User: An exposed phenylalanine sits among the strands of my target, a DUF3577 domain-containing protein from Gammaproteobacteria. How does this 86-residue minibinder meet it?

Target: MTQTTQNTHFDLHITGFGFFNRIRKVELRKGQPYWAVTIAACRGDEGQKTYFDCSVVGTEAKALFDTHLSSVNKDDTVTASFKLGDLYPETFVHGSGEKQGQTGVCLKARLLKITYLKVNGNIVFQSSPQAADVPAQPVQTAA

Starting binder: GYDLLSVDTLTFSPDSTLQILTLEDKETKSKLDIFVWFRNGEIRSVHATQGSNNKDKKVTEEDAEEGLKVAREYYEDDDLKIKILN

Co-folded model of the target and the binder:
């Protein structure tokens, strides 16, 4: 018996850093409710973001949502580093507004893991120690 | 002006690191985040953000310039440039 029998399927994961928006608990008629989140992932050098509409599926990630994010509203700031899986695009037709009748695209994924979580300036979770690859230096005294 | 409250370091790979400087305005107590991305040991980008979904709390050009002063002092690098990430 080997410990390598933990099978993996094709692993296609995204790791990144960004903001958690539109945190909401989705109620189901049957089954347990689940957390959903829109992740605005930082990309590029010009302040661009890519948006992922996610369900929260990782056991530890669910616990972090239950513990730290259940009361978050639109005025709160949540930043995180994360791992996503099961990415796929979903099309829809705009039902109203300037783009009515046009096809839109939503990127959907599953939030598997959170490795850093900060709520309104307070770190509430971090899974590993920081590596210091920038010299530690004191802040200069104010003039 | 802004006080530097904390610096957080996130390492994504040996050659890719993010430092997050958390700043607080001395008068208003408003928070400002400075994201400093390192690639291959060098700073590649510096962004000012509040990271809020509140459309009324956008980072101004003045906020970014004050945050830049803190970053330049912390890193001892007067050549840093900053962009706004809203």
């Amino acid at each position: 018996m080997t410990q390598t029998t933990q099978n993996t399927h094709f692993d296609l994961h995204i790791t990144g850093f960004g903001f958690f928006n539109r945190i909401r608990k989705v109620e189901l008629r049957k089954g347990q409710p689940y957390w959903a989140v829109t992740i605005a992932a930082c990309r590029g050098d010009e302040g661009q973001k890519t948006y992922f509409d996610c369900s929260v599926v990782g056991t530890e990630a669910k616990a972090l949502f239950d513990t730290h994010l259940s009361s978050v509203n639109k005025d709160d700031t949540v930043t995180a580093s994360f791992k996503l899986g099961d990415l796929y695009p979903e099309t829809f037709v705009h039902g109203s507004g300037e783009k009515q009748g046009q096809t839109g695209v939503c990127l959907k994924a599953r939030l598997l893991k959170i490795t850093y979580l900060k709520v309104n300036g307070n770190i509430v979770f971090q899974s590993s120690p920081q590596a210091a690859d920038v010299p530690a230096q004191p802040v200069q005294t104010a003039a | 002006g802004y006080d530097l409250l904390s610096v957080d370091t996130l390492t994504f790979s040996p050659d890719s690191t993010l430092q997050i400087l958390t700043l607080e305005d001395k008068e208003t107590k408003s928070k400002l985040d400075i994201f400093v991305w390192f690639r291959n040991g060098e700073i590649r980008s510096v962004h000012a953000t509040q990271g809020s979904n509140n459309k009324d709390k956008k980072v101004t050009e003045e906020d970014a310039e004050e945050g830049l002063k803190v970053a330049r002092e912390y890193y001892e690098d007067d050549d840093l440039k900053i962009k706004i990430l809203n």

Reply: That is target Phe17, and binder Leu10, Phe12, Leu18, Ile20 and Phe35 gather around it. Nearby, binder Thr22 and Asp33 engage target Lys118. These structures and every change in binding are computed predictions, unconfirmed by measurement. Each candidate makes substitutions in the working design, the best binder so far.

User: Does changing tryptophan 37 to tyrosine and glycine 51 to histidine enhance binding?

Reply: No, predicted binding falls sharply. Binder Trp37, on strand 3, grazes target Phe17, and loop residue Gly51 grazes target Phe19 and Thr77. The candidate has no reliable pose, so the cause is unclear.

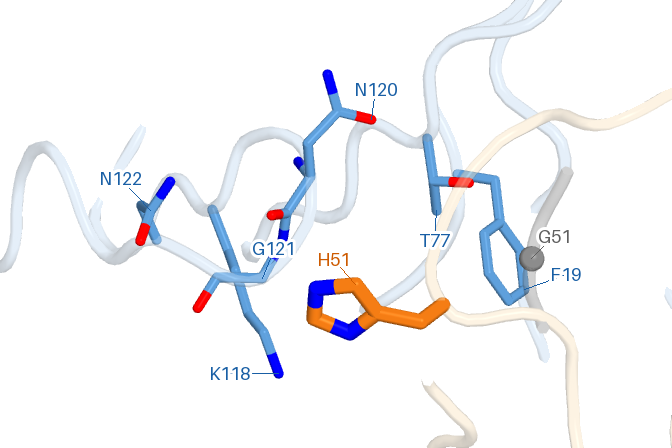
Glycine 51 to histidine, overlaid on the earlier pose near target Phe19 and Thr77, with the old residue gray, the new orange and the target blue. The close-ups each come from a single predicted structure, whose polar contacts are dashed; the text follows the consensus of the predictions, so the two can differ.

User: Which way would threonine 22 to arginine with tyrosine 74 to phenylalanine move binding?

Reply: Downward, by prediction, with no dependable placement. Binder Thr22, on strand 2, hydrogen-bonds to target Lys118, which arginine might repel. The binder's helical Tyr74 only brushes target Gln137 and Val139.

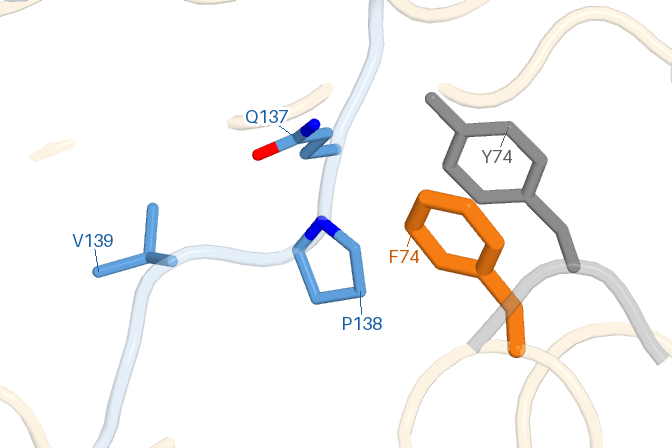
Tyrosine 74 to phenylalanine, near target Gln137, Pro138 and Val139.

User: What is the expected affinity change for leucine 10 to glycine with phenylalanine 35 to tyrosine?

Reply: A large predicted decrease, and the pose is uncertain. Glycine removes a strand 1 side chain resting on target Phe17 and Tyr116. Tyrosine, on strand 3, may push a hydroxyl into the greasy contact with target Phe17 and Phe19.

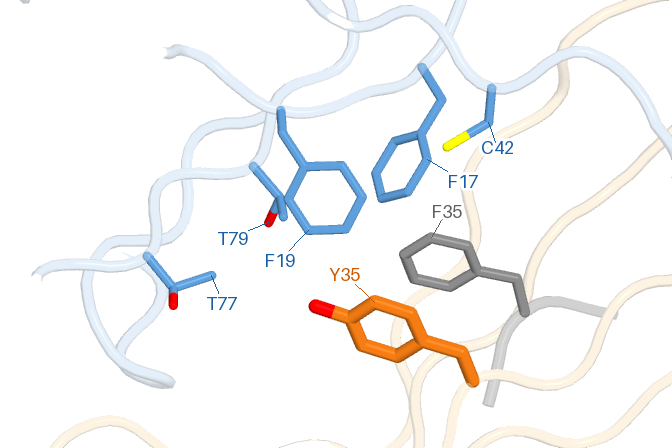
Phenylalanine 35 to tyrosine, near target Phe17 and Phe19.

User: Quick check on isoleucine 20 to valine with phenylalanine 35 to glutamate: gain, loss, or wash?

Reply: A heavy predicted loss, without a trustworthy complex. Valine shortens a strand 2 side chain touching target Phe17 and Tyr116, while glutamate probably pays to bury its charge against the target's rings.

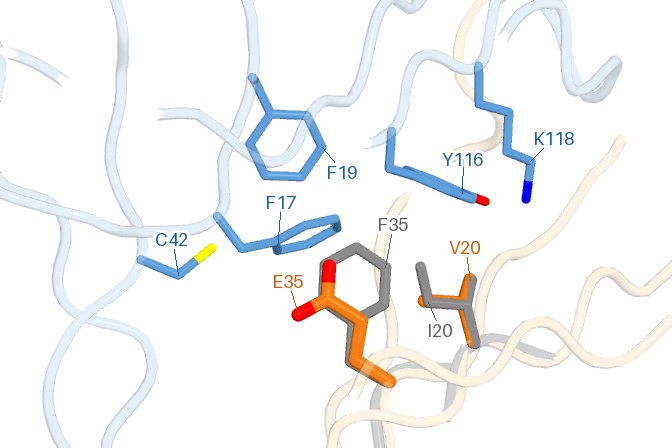
Phenylalanine 35 to glutamate and isoleucine 20 to valine, overlaid on the earlier pose near target Phe17, Phe19 and Tyr116.

User: Does leucine 18 to tyrosine with isoleucine 20 to histidine enhance binding?

Reply: No, it reduces modelled binding and leaves the placement unresolved. Both original strand 2 residues lie against target Phe17, where polar rings may fit less well than aliphatic side chains.

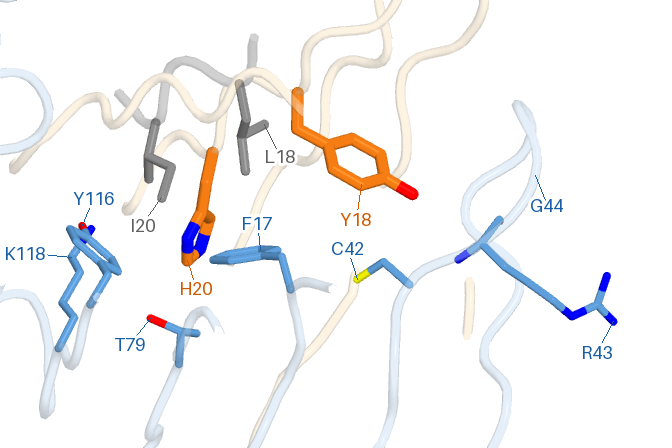
Isoleucine 20 to histidine and leucine 18 to tyrosine, near target Phe17 and Tyr116.

User: In what direction would phenylalanine 12 to serine with aspartate 33 to tryptophan move binding?

Reply: Steeply downward in the prediction, with no settled pose. Serine removes a strand 1 ring from target Phe17, and tryptophan removes the strand 3 charge paired with target Lys118. Either could be responsible.

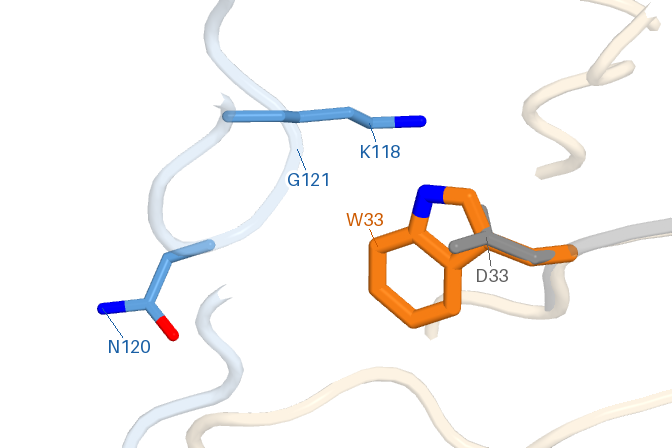
Aspartate 33 to tryptophan, overlaid on the earlier pose near target Lys118.

User: What affinity change is expected for aspartate 33 to histidine with phenylalanine 35 to tryptophan?

Reply: A computed decrease. Binder position 33 trades its salt bridge for contact with target Phe19 and a hydrogen bond to Thr77. Binder Trp35 keeps target Phe19 but leaves Phe17 for Cys42, Gly47 and Lys49. The binder shifts: its Asp8 picks up target Lys118, but its Leu10 loses target Tyr116 and its Phe12 loses target Phe17. The new contacts apparently fail to compensate.

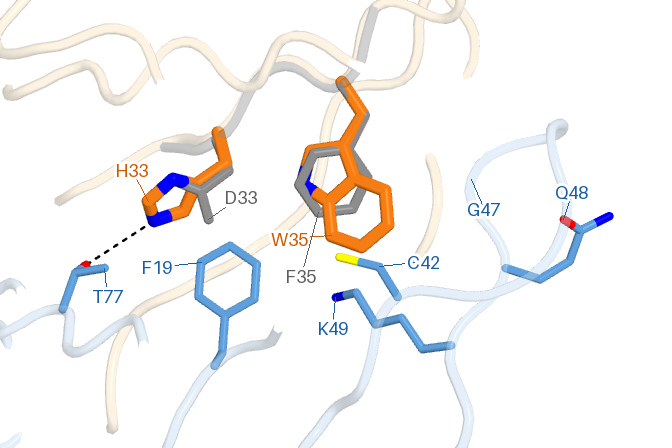
Phenylalanine 35 to tryptophan and aspartate 33 to histidine near target Phe19, Cys42 and Thr77, with the old binder overlaid on the new pose.

User: Leucine 10 to arginine with threonine 49 to methionine: gain, loss, or wash?

Reply: A large modelled loss, with no credible docking. Arginine brings charge to where leucine covers target Phe17 and Tyr116, probably a poor match. Methionine might also crowd target Phe19, which the loop threonine touches.

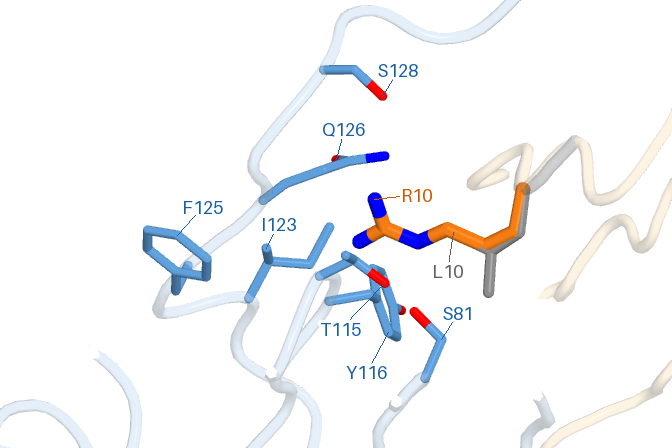
Leucine 10 to arginine, overlaid on the earlier pose near target Ser81 and Tyr116.

User: Does aspartate 33 to leucine with glycine 51 to alanine enhance binding?

Reply: No, predicted binding weakens, and the pose is doubtful. Leucine cannot keep the salt bridge to target Lys118, and alanine may restrict the binder loop near target Thr77.

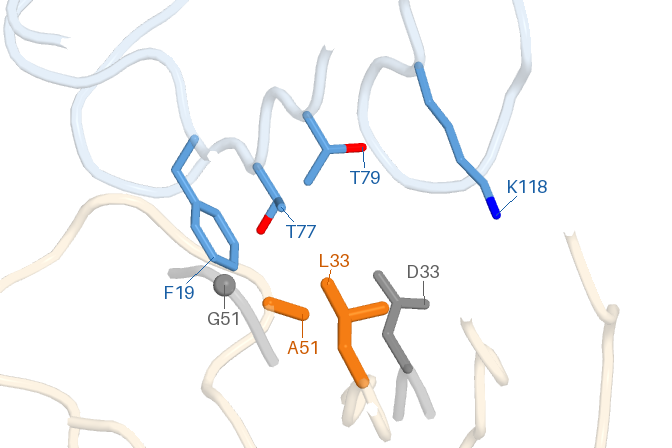
Glycine 51 to alanine and aspartate 33 to leucine, near target Phe19, Thr77 and Lys118.

User: Where would leucine 10 to glutamine with leucine 18 to tyrosine move binding?

Reply: Downward, as computed. Both leucines touch target Phe17, so added polarity plausibly disturbs that hydrophobic cluster, though the new contacts cannot be reliably placed.

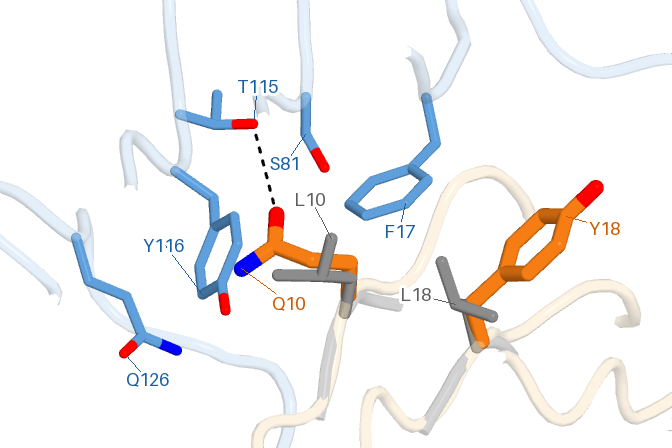
Leucine 10 to glutamine and leucine 18 to tyrosine, near target Phe17 and Tyr116.

User: What is the expected affinity change for phenylalanine 12 to tryptophan with glutamate 76 to alanine?

Reply: A predicted decrease. Tryptophan keeps target Phe17 and adds Gly16, while alanine drops a faint loop contact with target Gln140. Binder Lys31 gains target Gly121, and binder His47 loses its hydrogen bond to target Gly47. These mixed changes don't clearly explain the decline.

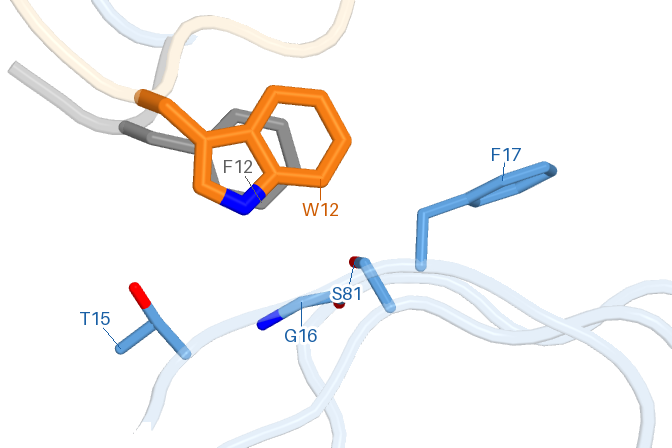
Phenylalanine 12 to tryptophan, near target Gly16 and Phe17.

User: Quick check on phenylalanine 38 to tyrosine with glutamate 76 to glycine: gain, loss, or wash?

Reply: A predicted wash. Tyrosine gives strand 3 a new contact with target Val139, glycine makes no lasting contact, and binder Asn53 leaves target Lys74. The starting binder remains the working design.

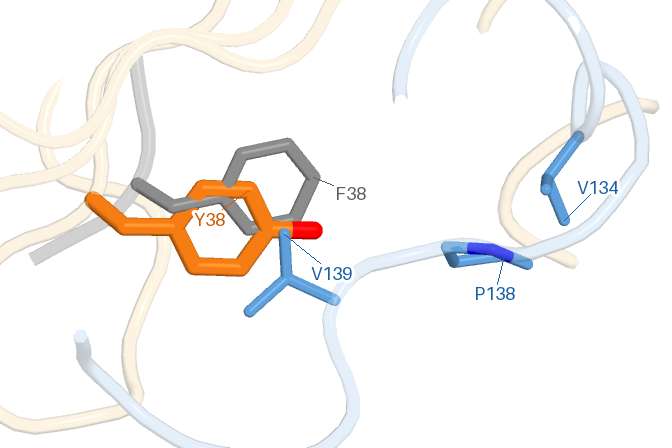
Phenylalanine 38 to tyrosine, near target Val134, Pro138 and Val139.

User: Does serine 6 to glutamine with glycine 51 to methionine enhance binding?

Reply: Yes, predicted binding rises greatly. Glutamine, on strand 1, just reaches target Ile123, while methionine lies against target Thr77, Thr79 and Gly121, perhaps filling space glycine leaves empty. The binder shifts, bringing its Phe12 to target Gly16 and its Lys31 to target Gly121 and Asn122, while its Asn53 stops resting on target Asn21 and Lys74. Neither substitution is tested alone, and both enter the working design.

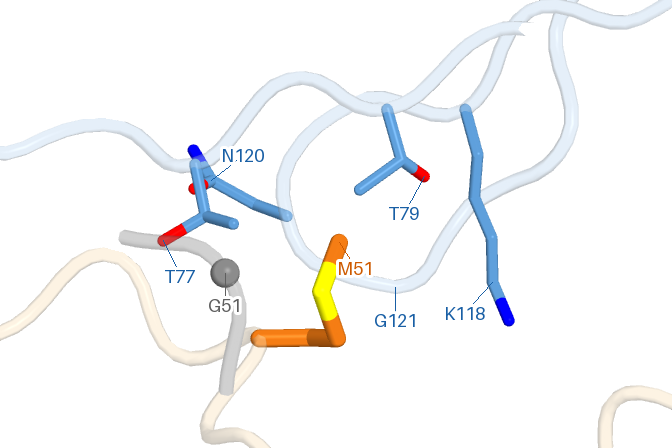
Glycine 51 to methionine near target Thr77, Thr79 and Gly121, with the old binder overlaid on the new pose.

User: Which way would tryptophan 37 to phenylalanine with glutamate 42 to aspartate move binding?

Reply: Downward, by prediction. Binder Trp37 now rests on target Phe17 and Cys42, and phenylalanine loses both, presumably for lack of reach. Binder position 42, on strand 4, has no stable partner either way.

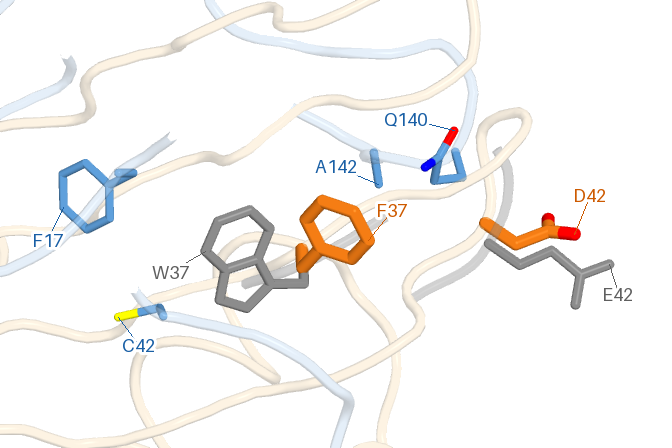
Tryptophan 37 to phenylalanine and glutamate 42 to aspartate, with target Phe17, Cys42 and Gln140.

User: What affinity change is expected for serine 16 to arginine with asparagine 53 to serine?

Reply: A predicted increase. Where serine on strand 2 has no partner, the long, positive arginine forms a salt bridge with target Asp45 and hydrogen-bonds to the backbone of Gly44. That may drive the gain, though the loop substitution, which loosens contact with target Asn120, could contribute. Binder Thr9 gains target Val134, while binder Met51 stops packing against target Thr77 and Thr79. Both substitutions carry forward.

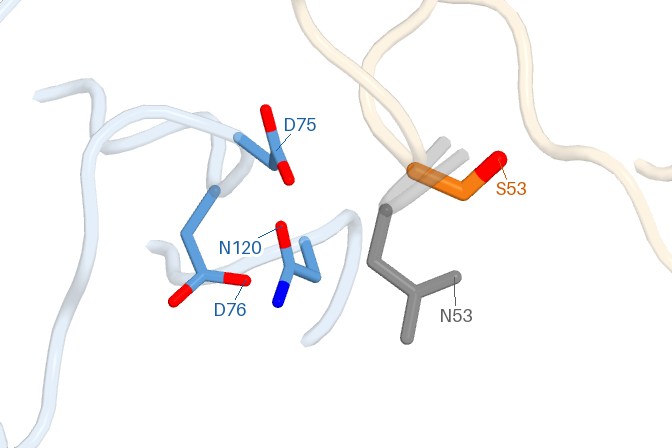
Asparagine 53 to serine, near target Asp75, Asp76 and Asn120.

User: Threonine 9 to valine with isoleucine 20 to phenylalanine: gain, loss, or wash?

Reply: A large computed loss, with no reliable arrangement. Valine is about the size of the strand 1 threonine touching target Val134, so the likelier problem is phenylalanine overfilling isoleucine's space against target Phe17 and Tyr116.

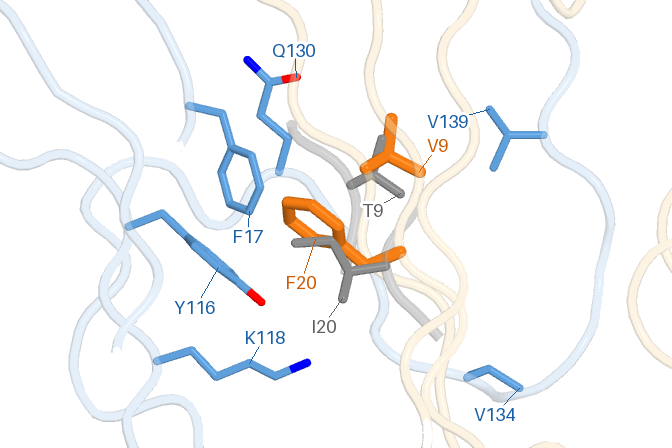
Isoleucine 20 to phenylalanine and threonine 9 to valine, near target Phe17, Tyr116 and Val134.

User: Does glutamine 6 to methionine with tyrosine 74 to valine enhance binding?

Reply: No, modelled binding drops sharply. Methionine still only skims target Ile123, and valine loses light contacts with target Gln137 and Pro138. The binder shifts, separating its Arg16 from target Gly44 and Asp45, and its Thr9 from target Val134. Peripheral residues may therefore help hold the pose.

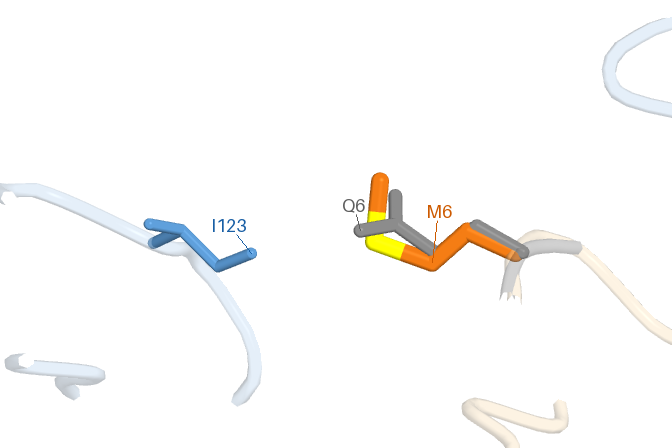
Glutamine 6 to methionine near target Ile123, with the old binder overlaid on the new pose.

User: In what direction would aspartate 8 to glutamate with leucine 10 to isoleucine move binding?

Reply: Downward, in the prediction. On strand 1, glutamate adds target Ile123 but loses aspartate's hydrogen bond to Tyr116. Isoleucine keeps target Phe17 and Tyr116 and adds Ser81. Binder Arg16 and Thr9 again lose their partners, suggesting that even conservative changes disturb the fit.

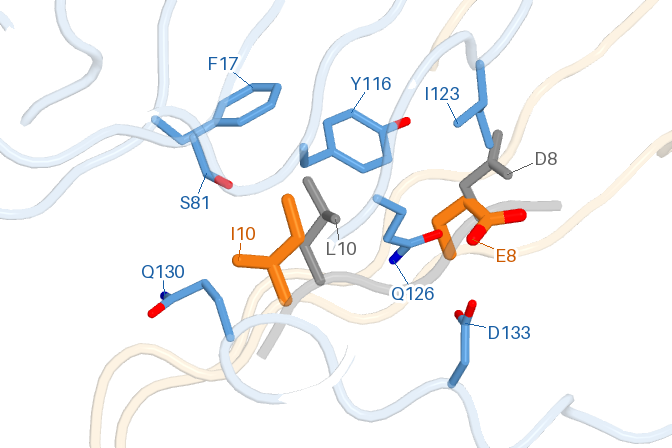
Leucine 10 to isoleucine and aspartate 8 to glutamate, near target Phe17, Ser81, Tyr116 and Ile123.

User: What is the expected affinity change for serine 52 to aspartate with aspartate 79 to proline?

Reply: A large predicted decrease. Both lie in binder loops, and position 79 has no stable target contact before or after. The pose shifts, and the backbone hydrogen bond at position 52 moves from target Gly121 to Thr77. Binder Met51 regains packing against target Thr77 and Thr79, but binder Lys55 loses its backbone bond to target Asp75. Backbone pairing may matter more than that packing.

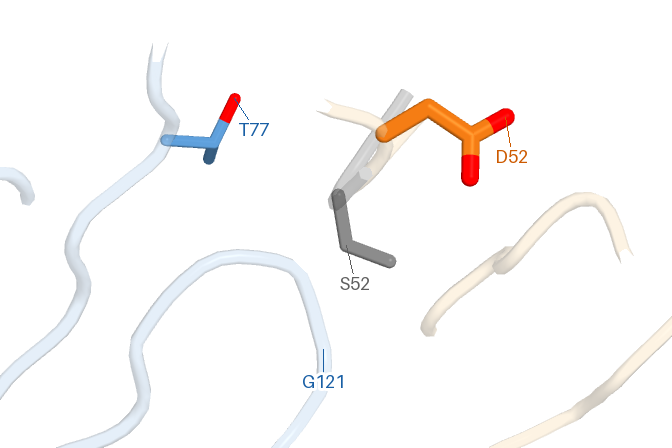
Serine 52 to aspartate, near target Thr77 and Gly121.

User: Which design is best overall?

Reply: The one carrying serine 6 to glutamine, serine 16 to arginine, glycine 51 to methionine and asparagine 53 to serine. It is predicted to bind far better than the start, with a confidently modelled interface.

Final binder: GYDLLQVDTLTFSPDRTLQILTLEDKETKSKLDIFVWFRNGEIRSVHATQMSSNKDKKVTEEDAEEGLKVAREYYEDDDLKIKILN

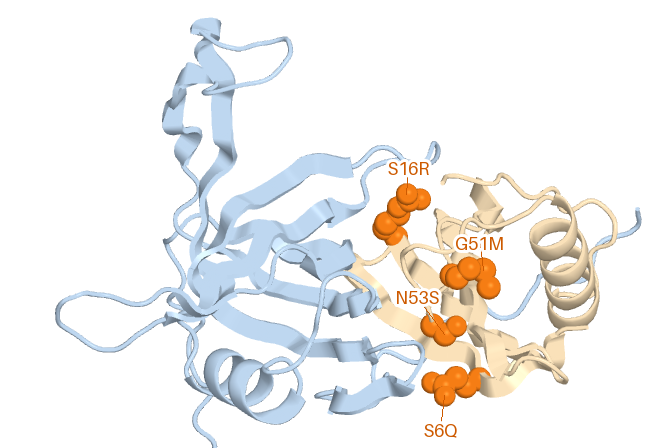
The final complex, with the target pale blue, the binder pale orange and side chains differing from the start as orange spheres.

User: What does this target want from a binder?

Reply: The predictions favor a close hydrophobic fit over target Phe17, Phe19 and Tyr116, using binder leucines at 10 and 18, isoleucine at 20, phenylalanines at 12 and 35, and tryptophan at 37. Around it they favor polar partners: binder Asp8 for target Tyr116, binder Thr22 and Asp33 for target Lys118, and binder Arg16 and Arg44 for target Asp45. They also favor a loop carrying binder Met51 whose backbone bonds to target Asp75, Thr77 and Gly121.

They disfavor adding polarity to the hydrophobic cluster, resizing its side chains or removing the charge of binder Asp33. Because the substitutions come in pairs, each single-position preference remains an inference.